# Designing a Helical Minibinder Against a Cellular Retinoic Acid-Binding Protein 2-like Target

The target was a cellular retinoic acid-binding protein 2-like protein from Comatulida, and the binder was a minibinder of 63 residues. Proteins of this family carry retinoic acid inside cells. No binding was measured: the structures were modelled, and each variant was judged in silico by a model's score for its interface.

Target sequence: MAVNFTGKYKLCKSDNFEEYMLKMGVSENVRKTAVIMSPTCDIQQFGDNFVIRMNVPVLGVHEQKFSVGKPFNDISPTCEKRVVIVRWMGDKLVFEDVDENENKPHRVIRELMDSGDMIVKCIKDEVVCTRIFKRI

Starting binder sequence: DEEEEEEIKELMKKELSALMQIFSTLLKKTDDKKERKKIMKGQDENLEIILKAFEDLKEEIKQ

The two are predicted to dock like this:
Amino acid sequence: MAVNFTGKYKLCKSDNFEEYMLKMGVSENVRKTAVIMSPTCDIQQFGDNFVIRMNVPVLGVHEQKFSVGKPFNDISPTCEKRVVIVRWMGDKLVFEDVDENENKPHRVIRELMDSGDMIVKCIKDEVVCTRIFKRI
Amino acid sequence: DEEEEEEIKELMKKELSALMQIFSTLLKKTDDKKERKKIMKGQDENLEIILKAFEDLKEEIKQ
């Protein structure tokens, strides 16, 4: 409720990202390409309304524009169309696929550390990827 | 030296980024499963060529 994600962030640590991408159906050489990149993230938040821009050198700028609780159109790591909804879980933002192909639970969780840095957990089935973005 | 290696890394990122954008555009426009598999296979093969070419270049510079 009082959490404000507004800020600019740079990826500084990534754990298990290649395994997460494998679970998401990303091919080997795309995964190899992605792991050498260091994206930046720009978040603007006004209450429950967000604009999140991820600048991935490989894909250019990817934008998510949404209101908490309202479904929005997004793109999967394999460039497949999907519908996503975001909910608060305490001070954490939880992204879930609404239009999932059954039996494929997928979740992204964003939270702020006391330092102001952002933790992004990408979860597919039992695979958990943790990425830390330093506030810059 | 480290400066030359960093320049090679940046060039590699630019080449990979350009290739990724082309394939991402194709995938976003394609709904057919068979065609998507072809595009994804081509993406993987072309990325391999670029990654291998830069690995060879890095080895050549070390000599």
């Amino acid at each position: 409720m009082a959490v404000n994600f507004t800020g600019k962030y740079k990826l500084c640590k990534s754990d298990n990202f290649e395994e997460y991408m494998l679970k998401m159906g990303v091919s080997e050489n795309v995964r190899k390409t992605a792991v050498i990149m260091s994206p930046t993230c720009d978040i603007q938040q006004f209450g429950d309304n967000f604009v999140i821009r991820m600048n991935v050198p490989v894909l250019g700028v990817h934008e998510q524009k949404f209101s908490v609780g309202k479904p929005f159109n997004d793109i999967s790591p394999t460039c497949e169309k999907r519908v996503v909804i975001v909910r608060w879980m305490g001070d954490k933002l939880v992204f879930e696929d609404v239009d999932e192909n059954e039996n494929k639970p997928h979740r992204v969780i964003r939270e702020l550390m006391d330092s102001g840095d952002m933790i992004v957990k990408c979860i597919k089935d039992e695979v958990v990827c943790t990425r830390i973005f330093k506030r810059i | 030296d480290e400066e030359e290696e960093e320049e090679i890394k940046e060039l590699m990122k630019k080449e990979l980024s350009a290739l990724m954008q082309i394939f991402s555009t194709l995938l976003k426009k394609t709904d057919d499963k068979k065609e998507r598999k072809k595009i994804m296979k081509g993406q993987d093969e072309n990325l391999e060529i670029i990654l291998k070419a830069f690995e060879d270049l890095k080895e050549e510079i070390k000599q």

The site posed a mixed chemical problem. Its greasy part included the target's Val30 and Ile36 on a helix, Leu59, Ile75 and Cys79 on strands, and Met37, Pro57 and Val58 in loops. Around these lay polar and charged groups: Ser27, Asn29, Lys32, Thr33, Thr78, Glu80 and Lys81. A binder had to bury apolar side chains against the first group while satisfying the hydrogen bonds and charges of the second.

The starting binder met the site with two helices. From helix 1, Leu16 packed on the target's Thr33, Ser17 on Val58, Met20 on Val30 and Leu59, and Leu27 on Cys79. From helix 2, Arg36 hydrogen-bonded to the backbone of Thr78, Asp44 bonded to Ser27 and Asn29, and Leu47 and Leu51 packed nearby. Each trial below was compared with the best design so far.

Trial 1. The mutation was Asp44 to Pro, on helix 2, and predicted affinity decreased greatly. The best design so far stayed as it was. Asp44 had been a hub: its side chain hydrogen-bonded to the target's Ser27 and Asn29 and to the backbone of Glu28 and Asn29, and its own backbone bonded to Asn29. The model found no dependable placement for the proline variant, so its contacts cannot be read. Proline has no acidic group to replace those bonds and tends to disrupt helices, which probably explains the loss.

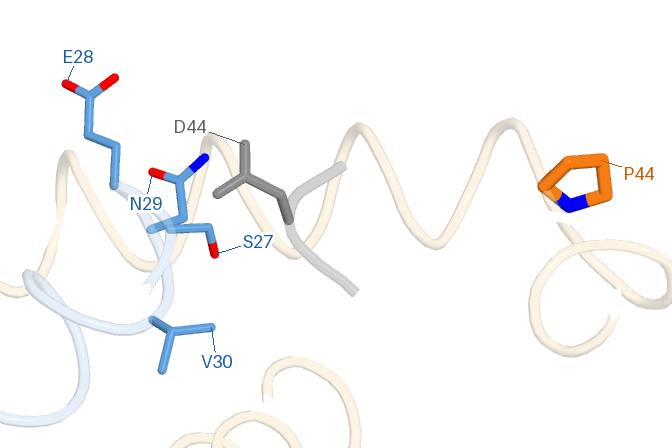
Close-up of Asp44 to Pro near the target's Ser27, Glu28, Asn29 and Val30, with the old side chain in gray, the new one in orange and the target's residues in blue. Only one of the repeated predictions is pictured each time, with dashes for its possible hydrogen bonds; the text follows the consensus of the predictions, so the two can differ.

Trial 2. Three mutations were made together: Leu16 to Ile on helix 1, and Arg36 to Lys and Glu48 to Asp on helix 2. The variant was predicted to bind far more weakly and was not carried forward. Before the change, Leu16 packed on the target's Thr33, Arg36 hydrogen-bonded to the backbone of Thr78, and Glu48 lay against Asn29. Afterward the model gave no trustworthy pose. All three replacements were conservative, and the trial cannot show which one did the harm.

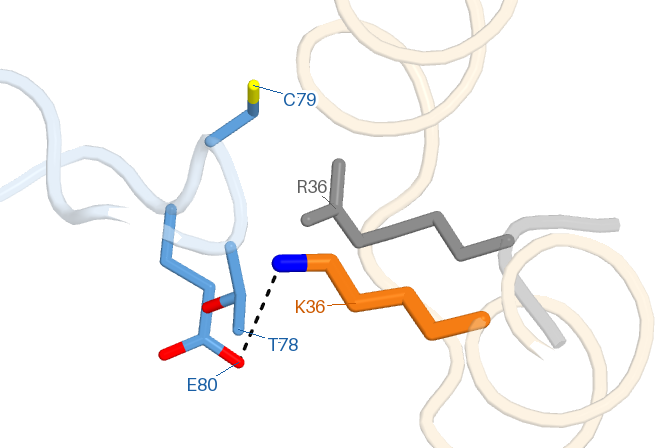
Close-up of Arg36 to Lys near the target's Thr78, Cys79 and Glu80.

Trial 3. Gln21 to Arg, on helix 1, left predicted binding about the same, and the mutation was not kept. Gln21 had only grazed the target's Val58 and Leu59, and Arg21 made no lasting contact. The binder's Lys13 also lost its packing on Met37. With so little contact at position 21 either way, a small effect is unsurprising.

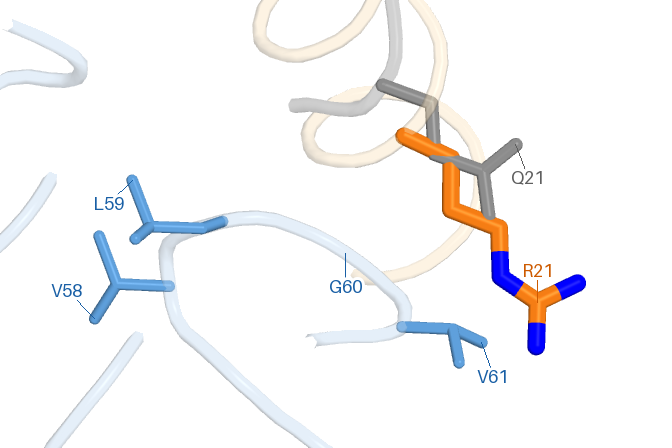
Close-up of Gln21 to Arg near the target's Val58, Leu59, Gly60 and Val61.

Trial 4. Leu27 to Phe, near the end of helix 1, weakened predicted binding, so the best design so far was retained. Phe27 still packed on the target's Cys79, as Leu27 had. The losses were elsewhere: Lys13 left Met37, Met20 left Val30, and Arg36 lost its hydrogen bond to the backbone of Thr78. The larger aromatic ring may have fitted only at its neighbors' expense.

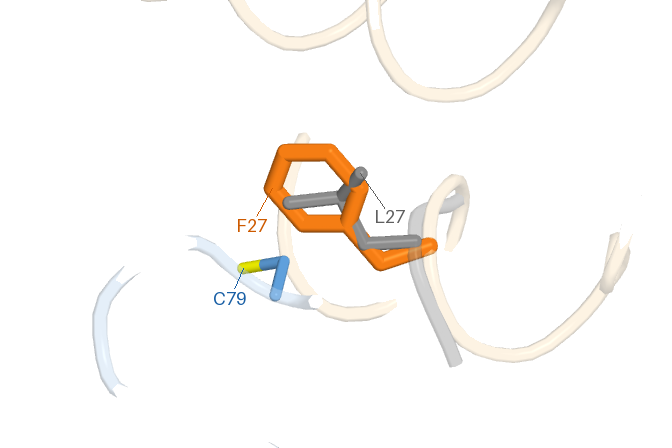
Close-up of Leu27 to Phe near the target's Cys79.

Trial 5. Ser24 to Ile on helix 1 was combined with Gln43 to Met and Glu48 to Lys on helix 2. Predicted affinity increased, and this triple mutant became the best design so far. Ile24 lightly touched the target's His62, where Ser24 had brushed Cys79; Met43 met Val30 more loosely than Gln43 had; and Lys48 kept the packing on Asn29. Met40 gained Cys79 and Leu47 gained Thr33, but Met20 lost Val30, Arg36 lost its bond to Thr78, and Asp44 lost its backbone bond to Asn29. This mixed balance does not explain the gain, and no single mutation can be credited.

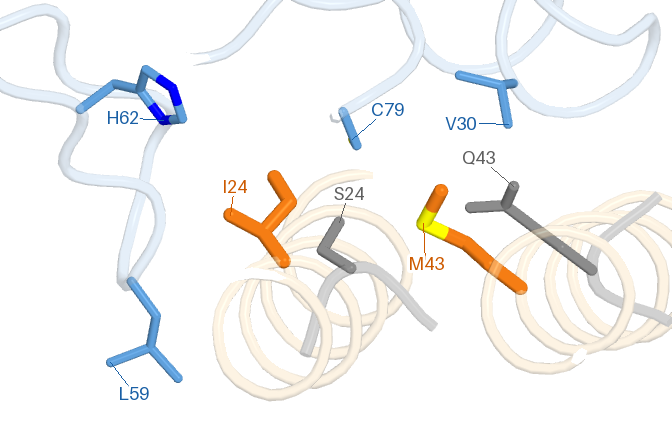
Close-up of Ser24 to Ile and Gln43 to Met near the target's Val30, Leu59, His62 and Cys79.

Trial 6. Asp31 to Ala, in the loop between the helices, was paired with Lys48 to Leu on helix 2. The pair was predicted to bind more weakly and was set aside. Asp31 had formed a salt bridge with the target's Lys81, which alanine, being uncharged, could not. Leu48 still packed on Asn29. Some contacts were gained, including Ile24 on Cys79 and Met43 on Val30, while Met40 lost Cys79. The missing salt bridge is a plausible cause, though the two mutations were not separated.

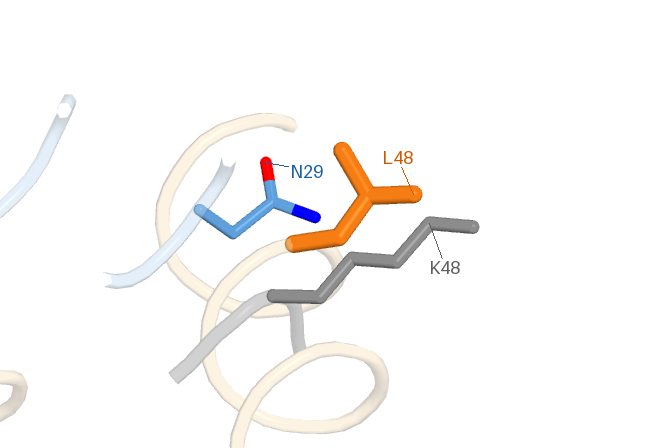
Close-up of Lys48 to Leu near the target's Asn29.

Trial 7. With Met40 to His, on helix 2, predicted binding grew stronger, and His40 was carried forward. Met40 had packed on the target's Thr78 and Cys79. His40 gave up Cys79 but stayed on Thr78 and added a side-chain hydrogen bond to its backbone. Elsewhere, Lys13 packed on Ile36, Ile24 packed on Cys79, and Arg36 formed a salt bridge with Glu80. A polar ring able to hydrogen-bond probably suited this strand edge better than a purely greasy chain.

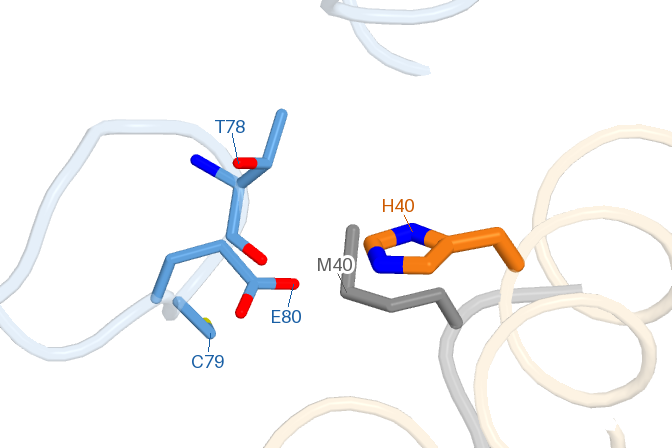
Close-up of Met40 to His near the target's Thr78, Cys79 and Glu80.

Trial 8. Two helix 1 mutations, Met12 to Arg and Ser17 to Ala, were tried together. The double mutant was predicted to bind more tightly and became the best design so far. Met12 had barely reached the target's Ile36, and Arg12 made no steady contact. Ser17 had hydrogen-bonded to the backbone of Pro57 and packed on Val58 and Leu59; Ala17 lost the bond but kept the packing. A small apolar side chain may suit that greasy surface, but the gain belongs to the pair.

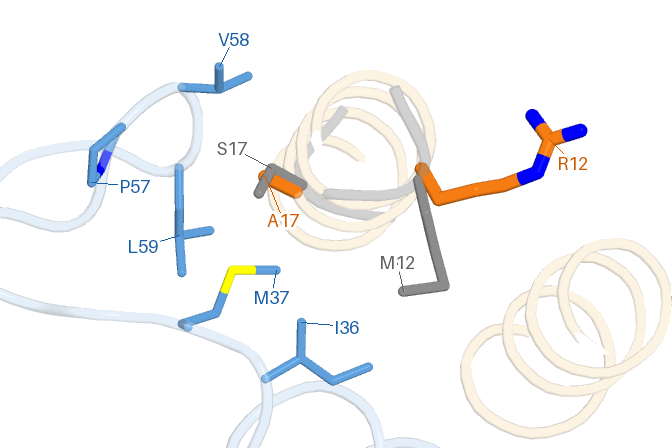
Close-up of Ser17 to Ala and Met12 to Arg near the target's Ile36, Met37, Pro57, Val58 and Leu59.

Trial 9. Lys14 to Leu, Leu16 to Ile and Leu27 to His were introduced together along helix 1. Predicted affinity fell steeply, and none of the three was kept. They replaced residues that packed on the target's Val58, Thr33 and Cys79, respectively. Since the model could not place the variant with confidence, no new contacts can be described. Histidine is more polar than the leucine it replaced beside Cys79, which may have contributed, but the trial does not isolate it.

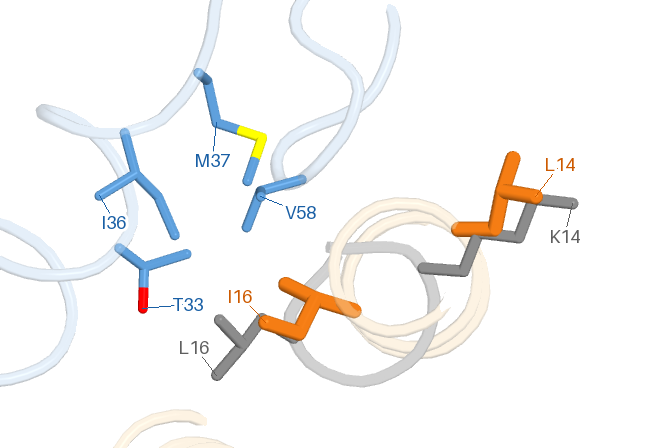
Close-up of Leu16 to Ile and Lys14 to Leu near the target's Thr33, Ile36, Met37 and Val58.

Trial 10. This trial joined Ala17 to Tyr on helix 1 with Arg36 to Trp and His40 to Asn on helix 2. Predicted binding was far weaker, and the best design so far was unchanged. Ala17 had packed on the target's Val58 and Leu59. Arg36 had bonded to the backbone of Cys79 and paired with Glu80, while His40 had bonded to the backbone of Thr78. The variant's pose was too uncertain to interpret. Tryptophan cannot replace arginine's positive charge opposite Glu80, one possible reason among several.

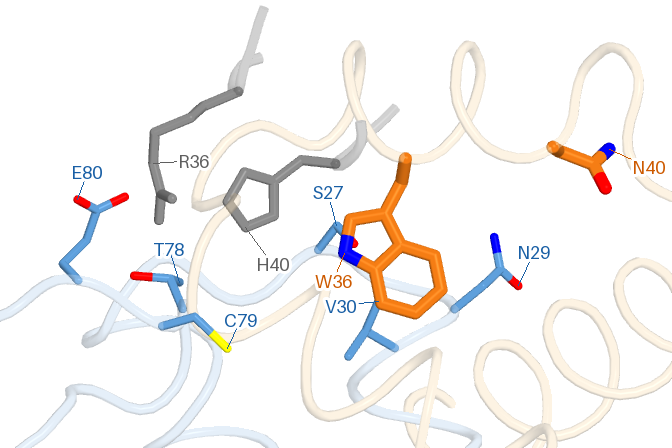
Close-up of Arg36 to Trp and His40 to Asn near the target's Ser27, Asn29, Val30, Thr78, Cys79 and Glu80.

Trial 11. Ala17 to Val and Ala18 to Ile, adjacent on helix 1, were predicted to bind much more weakly together, and both were dropped. Val17 packed on the target's Met37, Pro57 and Val58 but no longer on Leu59, and Ile18 lost even the slight touch Ala18 had made on Val58. Leu16, Met20 and Ile24 each gained a contact, while Lys14 lost Val58. The contacts do not account for so large a drop; added bulk in a tight space is one possibility.

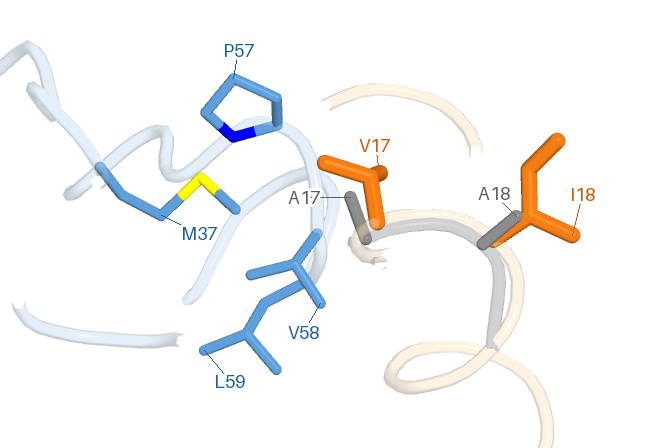
Close-up of Ala17 to Val and Ala18 to Ile near the target's Met37, Pro57, Val58 and Leu59.

Trial 12. Lys38 to Leu, on helix 2, made essentially no difference to predicted affinity, and Lys38 was retained. Neither side chain had a steady contact with the target. The swap from charged to greasy was drastic, but it took place away from the interface, which fits the flat result.

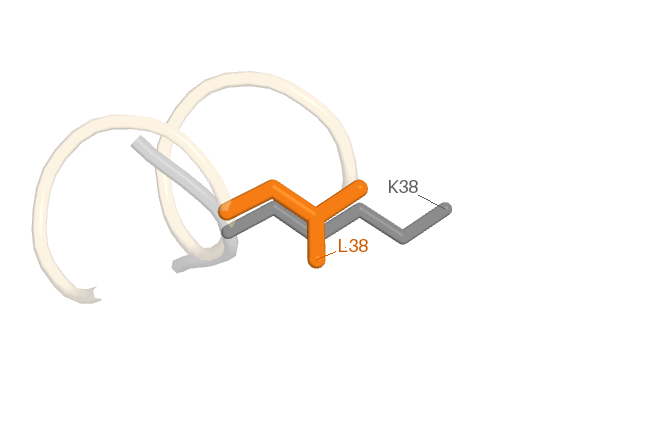
Close-up of Lys38 to Leu, with no target residue close enough to be drawn.

Trial 13. Leu16 to Phe, on helix 1, caused a large decrease in predicted affinity and was rejected. Leu16 had packed on the target's Thr33. Phe16 packed there too, and on Ile36 and Met37 besides, while Lys14 lost its packing on Val58. More contact therefore did not mean stronger predicted binding. The bulkier aromatic ring may have strained the fit, although the contacts alone do not prove it.

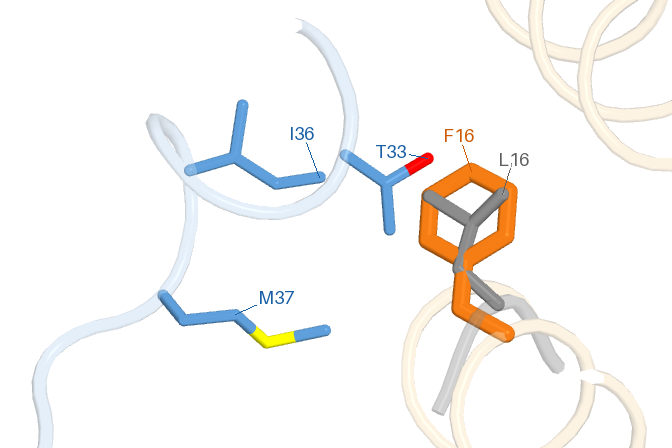
Close-up of Leu16 to Phe near the target's Thr33, Ile36 and Met37.

Trial 14. When Ile49 on helix 2 was changed to Thr, predicted binding held level, and the mutation was not adopted. Neither residue made steady contact with the target. Exchanging an apolar side chain for a polar one here removed nothing from the interface.

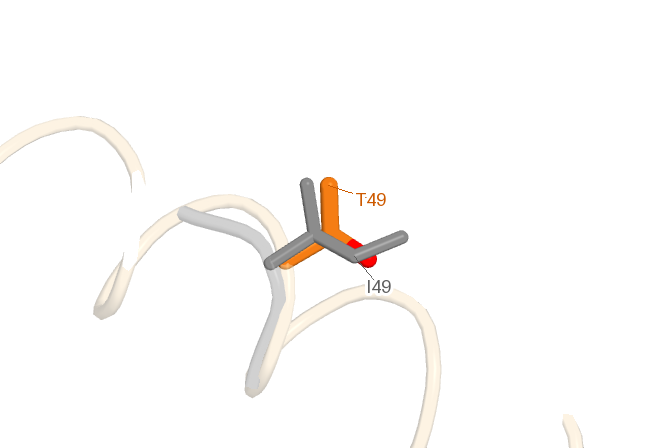
Close-up of Ile49 to Thr, with no target residue close enough to be drawn.

Trial 15. Leu27 to Glu, on helix 1, was predicted to bind far more weakly, so Leu27 remained. Glu27 still packed on the target's Cys79. Asp31 gained a salt bridge with Lys81, yet Lys14 lost Val58, Ile24 lost Cys79, and His40 lost its hydrogen bond to the backbone of Thr78. A negative charge in a position that had held a greasy side chain is the likeliest cause.

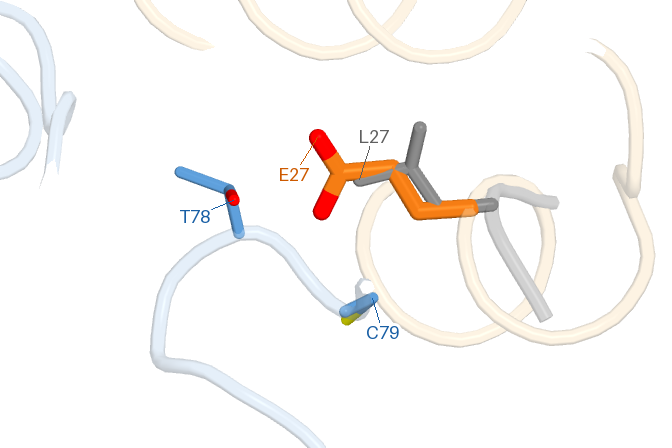
Close-up of Leu27 to Glu near the target's Thr78 and Cys79.

Trial 16. Gln21 to Arg was tried again, now in the improved background, and predicted affinity increased. Arg21 entered the best design so far. Gln21 had packed on the target's Leu59; Arg21 kept that packing and added a side-chain hydrogen bond to the backbone of Val58. In Trial 3 the same mutation had found no steady contact. The new bond probably accounts for the difference, a reminder that a mutation's value depends on its surroundings.

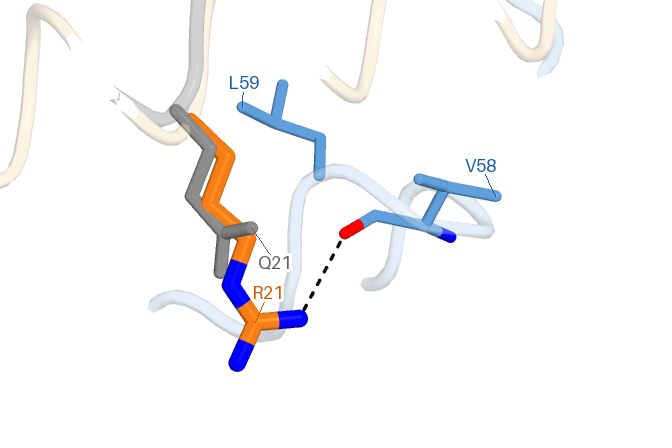
Close-up of Gln21 to Arg near the target's Val58 and Leu59.

Trial 17. Asp1 to Asn, at the binder's start, and Lys28 to Met, near the end of helix 1, together left predicted binding about where it was. Neither was kept. Residue 1 had no steady contact before or after. Met28 packed on the target's Ile75, which Lys28 had only skimmed, but this apolar contact brought no visible benefit.

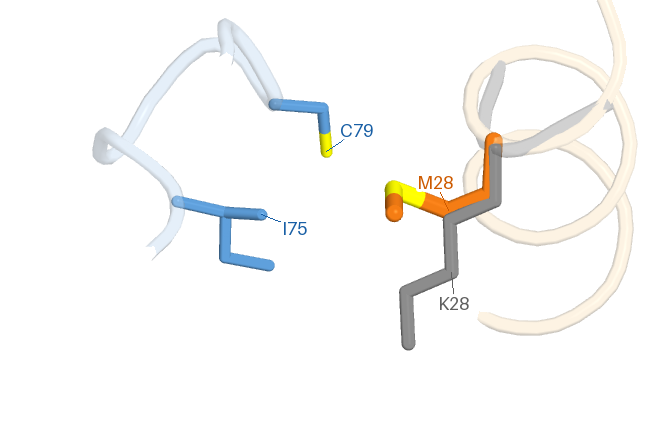
Close-up of Lys28 to Met near the target's Ile75 and Cys79.

Trial 18. Glu2 to Lys and Ala18 to Leu, both on helix 1, produced no real change in predicted affinity, and the best design so far stood. Residue 2 did not steadily touch the target in either form. Leu18 packed on the target's Val58, where Ala18 had made only slight contact. As with Met28, an extra greasy contact did not register as a gain.

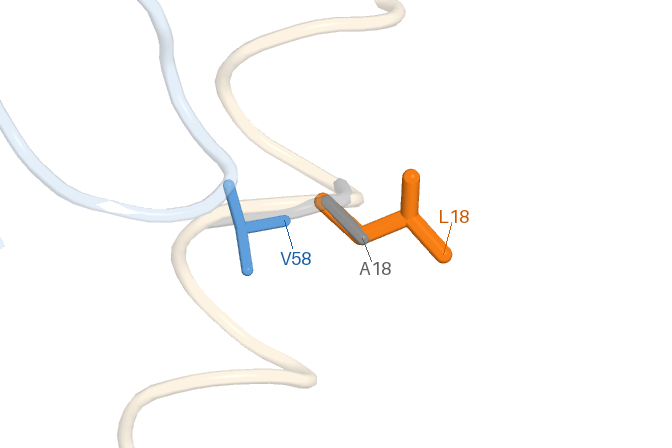
Close-up of Ala18 to Leu near the target's Val58.

The overall best was therefore the design from Trial 16, carrying Arg12, Ala17, Arg21, Ile24, His40, Met43 and Lys48. It was predicted to bind far more tightly than the starting binder.

Final binder sequence: DEEEEEEIKELRKKELAALMRIFITLLKKTDDKKERKKIHKGMDENLKIILKAFEDLKEEIKQ

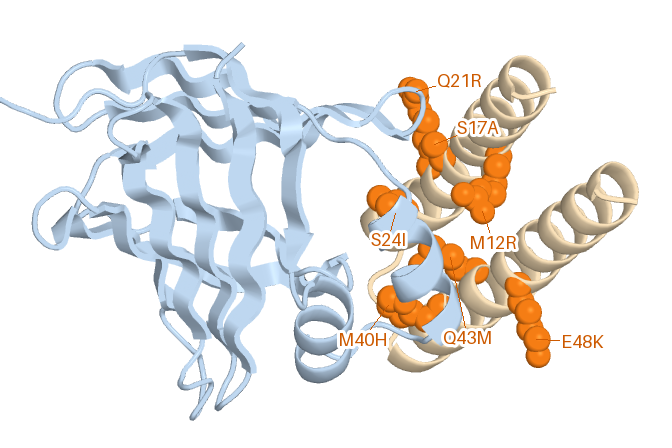
The whole final complex, with the target in pale blue, the binder in pale orange and the side chains that differ from the start shown as orange spheres.

What this target wants from a binder, as far as the predictions show, is a greasy helix 1 of carefully limited size and a helix 2 rich in hydrogen bonds. On helix 1, they favor leucine at 16, against the target's Thr33, and at 27, against Cys79. Phenylalanine was worse at both positions when tested alone, and glutamate was much worse at 27. Isoleucine at 16 appeared only in failed combinations, so its own effect is unknown. Position 17, facing Val58 and Leu59, seems to want a small side chain: alanine came in with a gain, while valine and tyrosine appeared in losing sets, though never alone. Arginine at 21 is favored where it can reach the backbone of Val58.

On helix 2, Asp44 should be kept for its bonds to Ser27, Glu28 and Asn29, and proline avoided there. Histidine at 40 is favored for its bond to the backbone of Thr78. Arginine at 36 suits Glu80 and the nearby backbone, but its replacements were tested only alongside other changes. Ile24, Met43 and Lys48 are favored as a group, with their separate shares unresolved.

Positions 38 and 49, away from the target, offered little to gain. The broadest caution is that contact is not a goal in itself: Phe16 touched more of the target and was still predicted to bind far more weakly. The predictions favor side chains that match the size and polarity of their surroundings over those that simply reach further.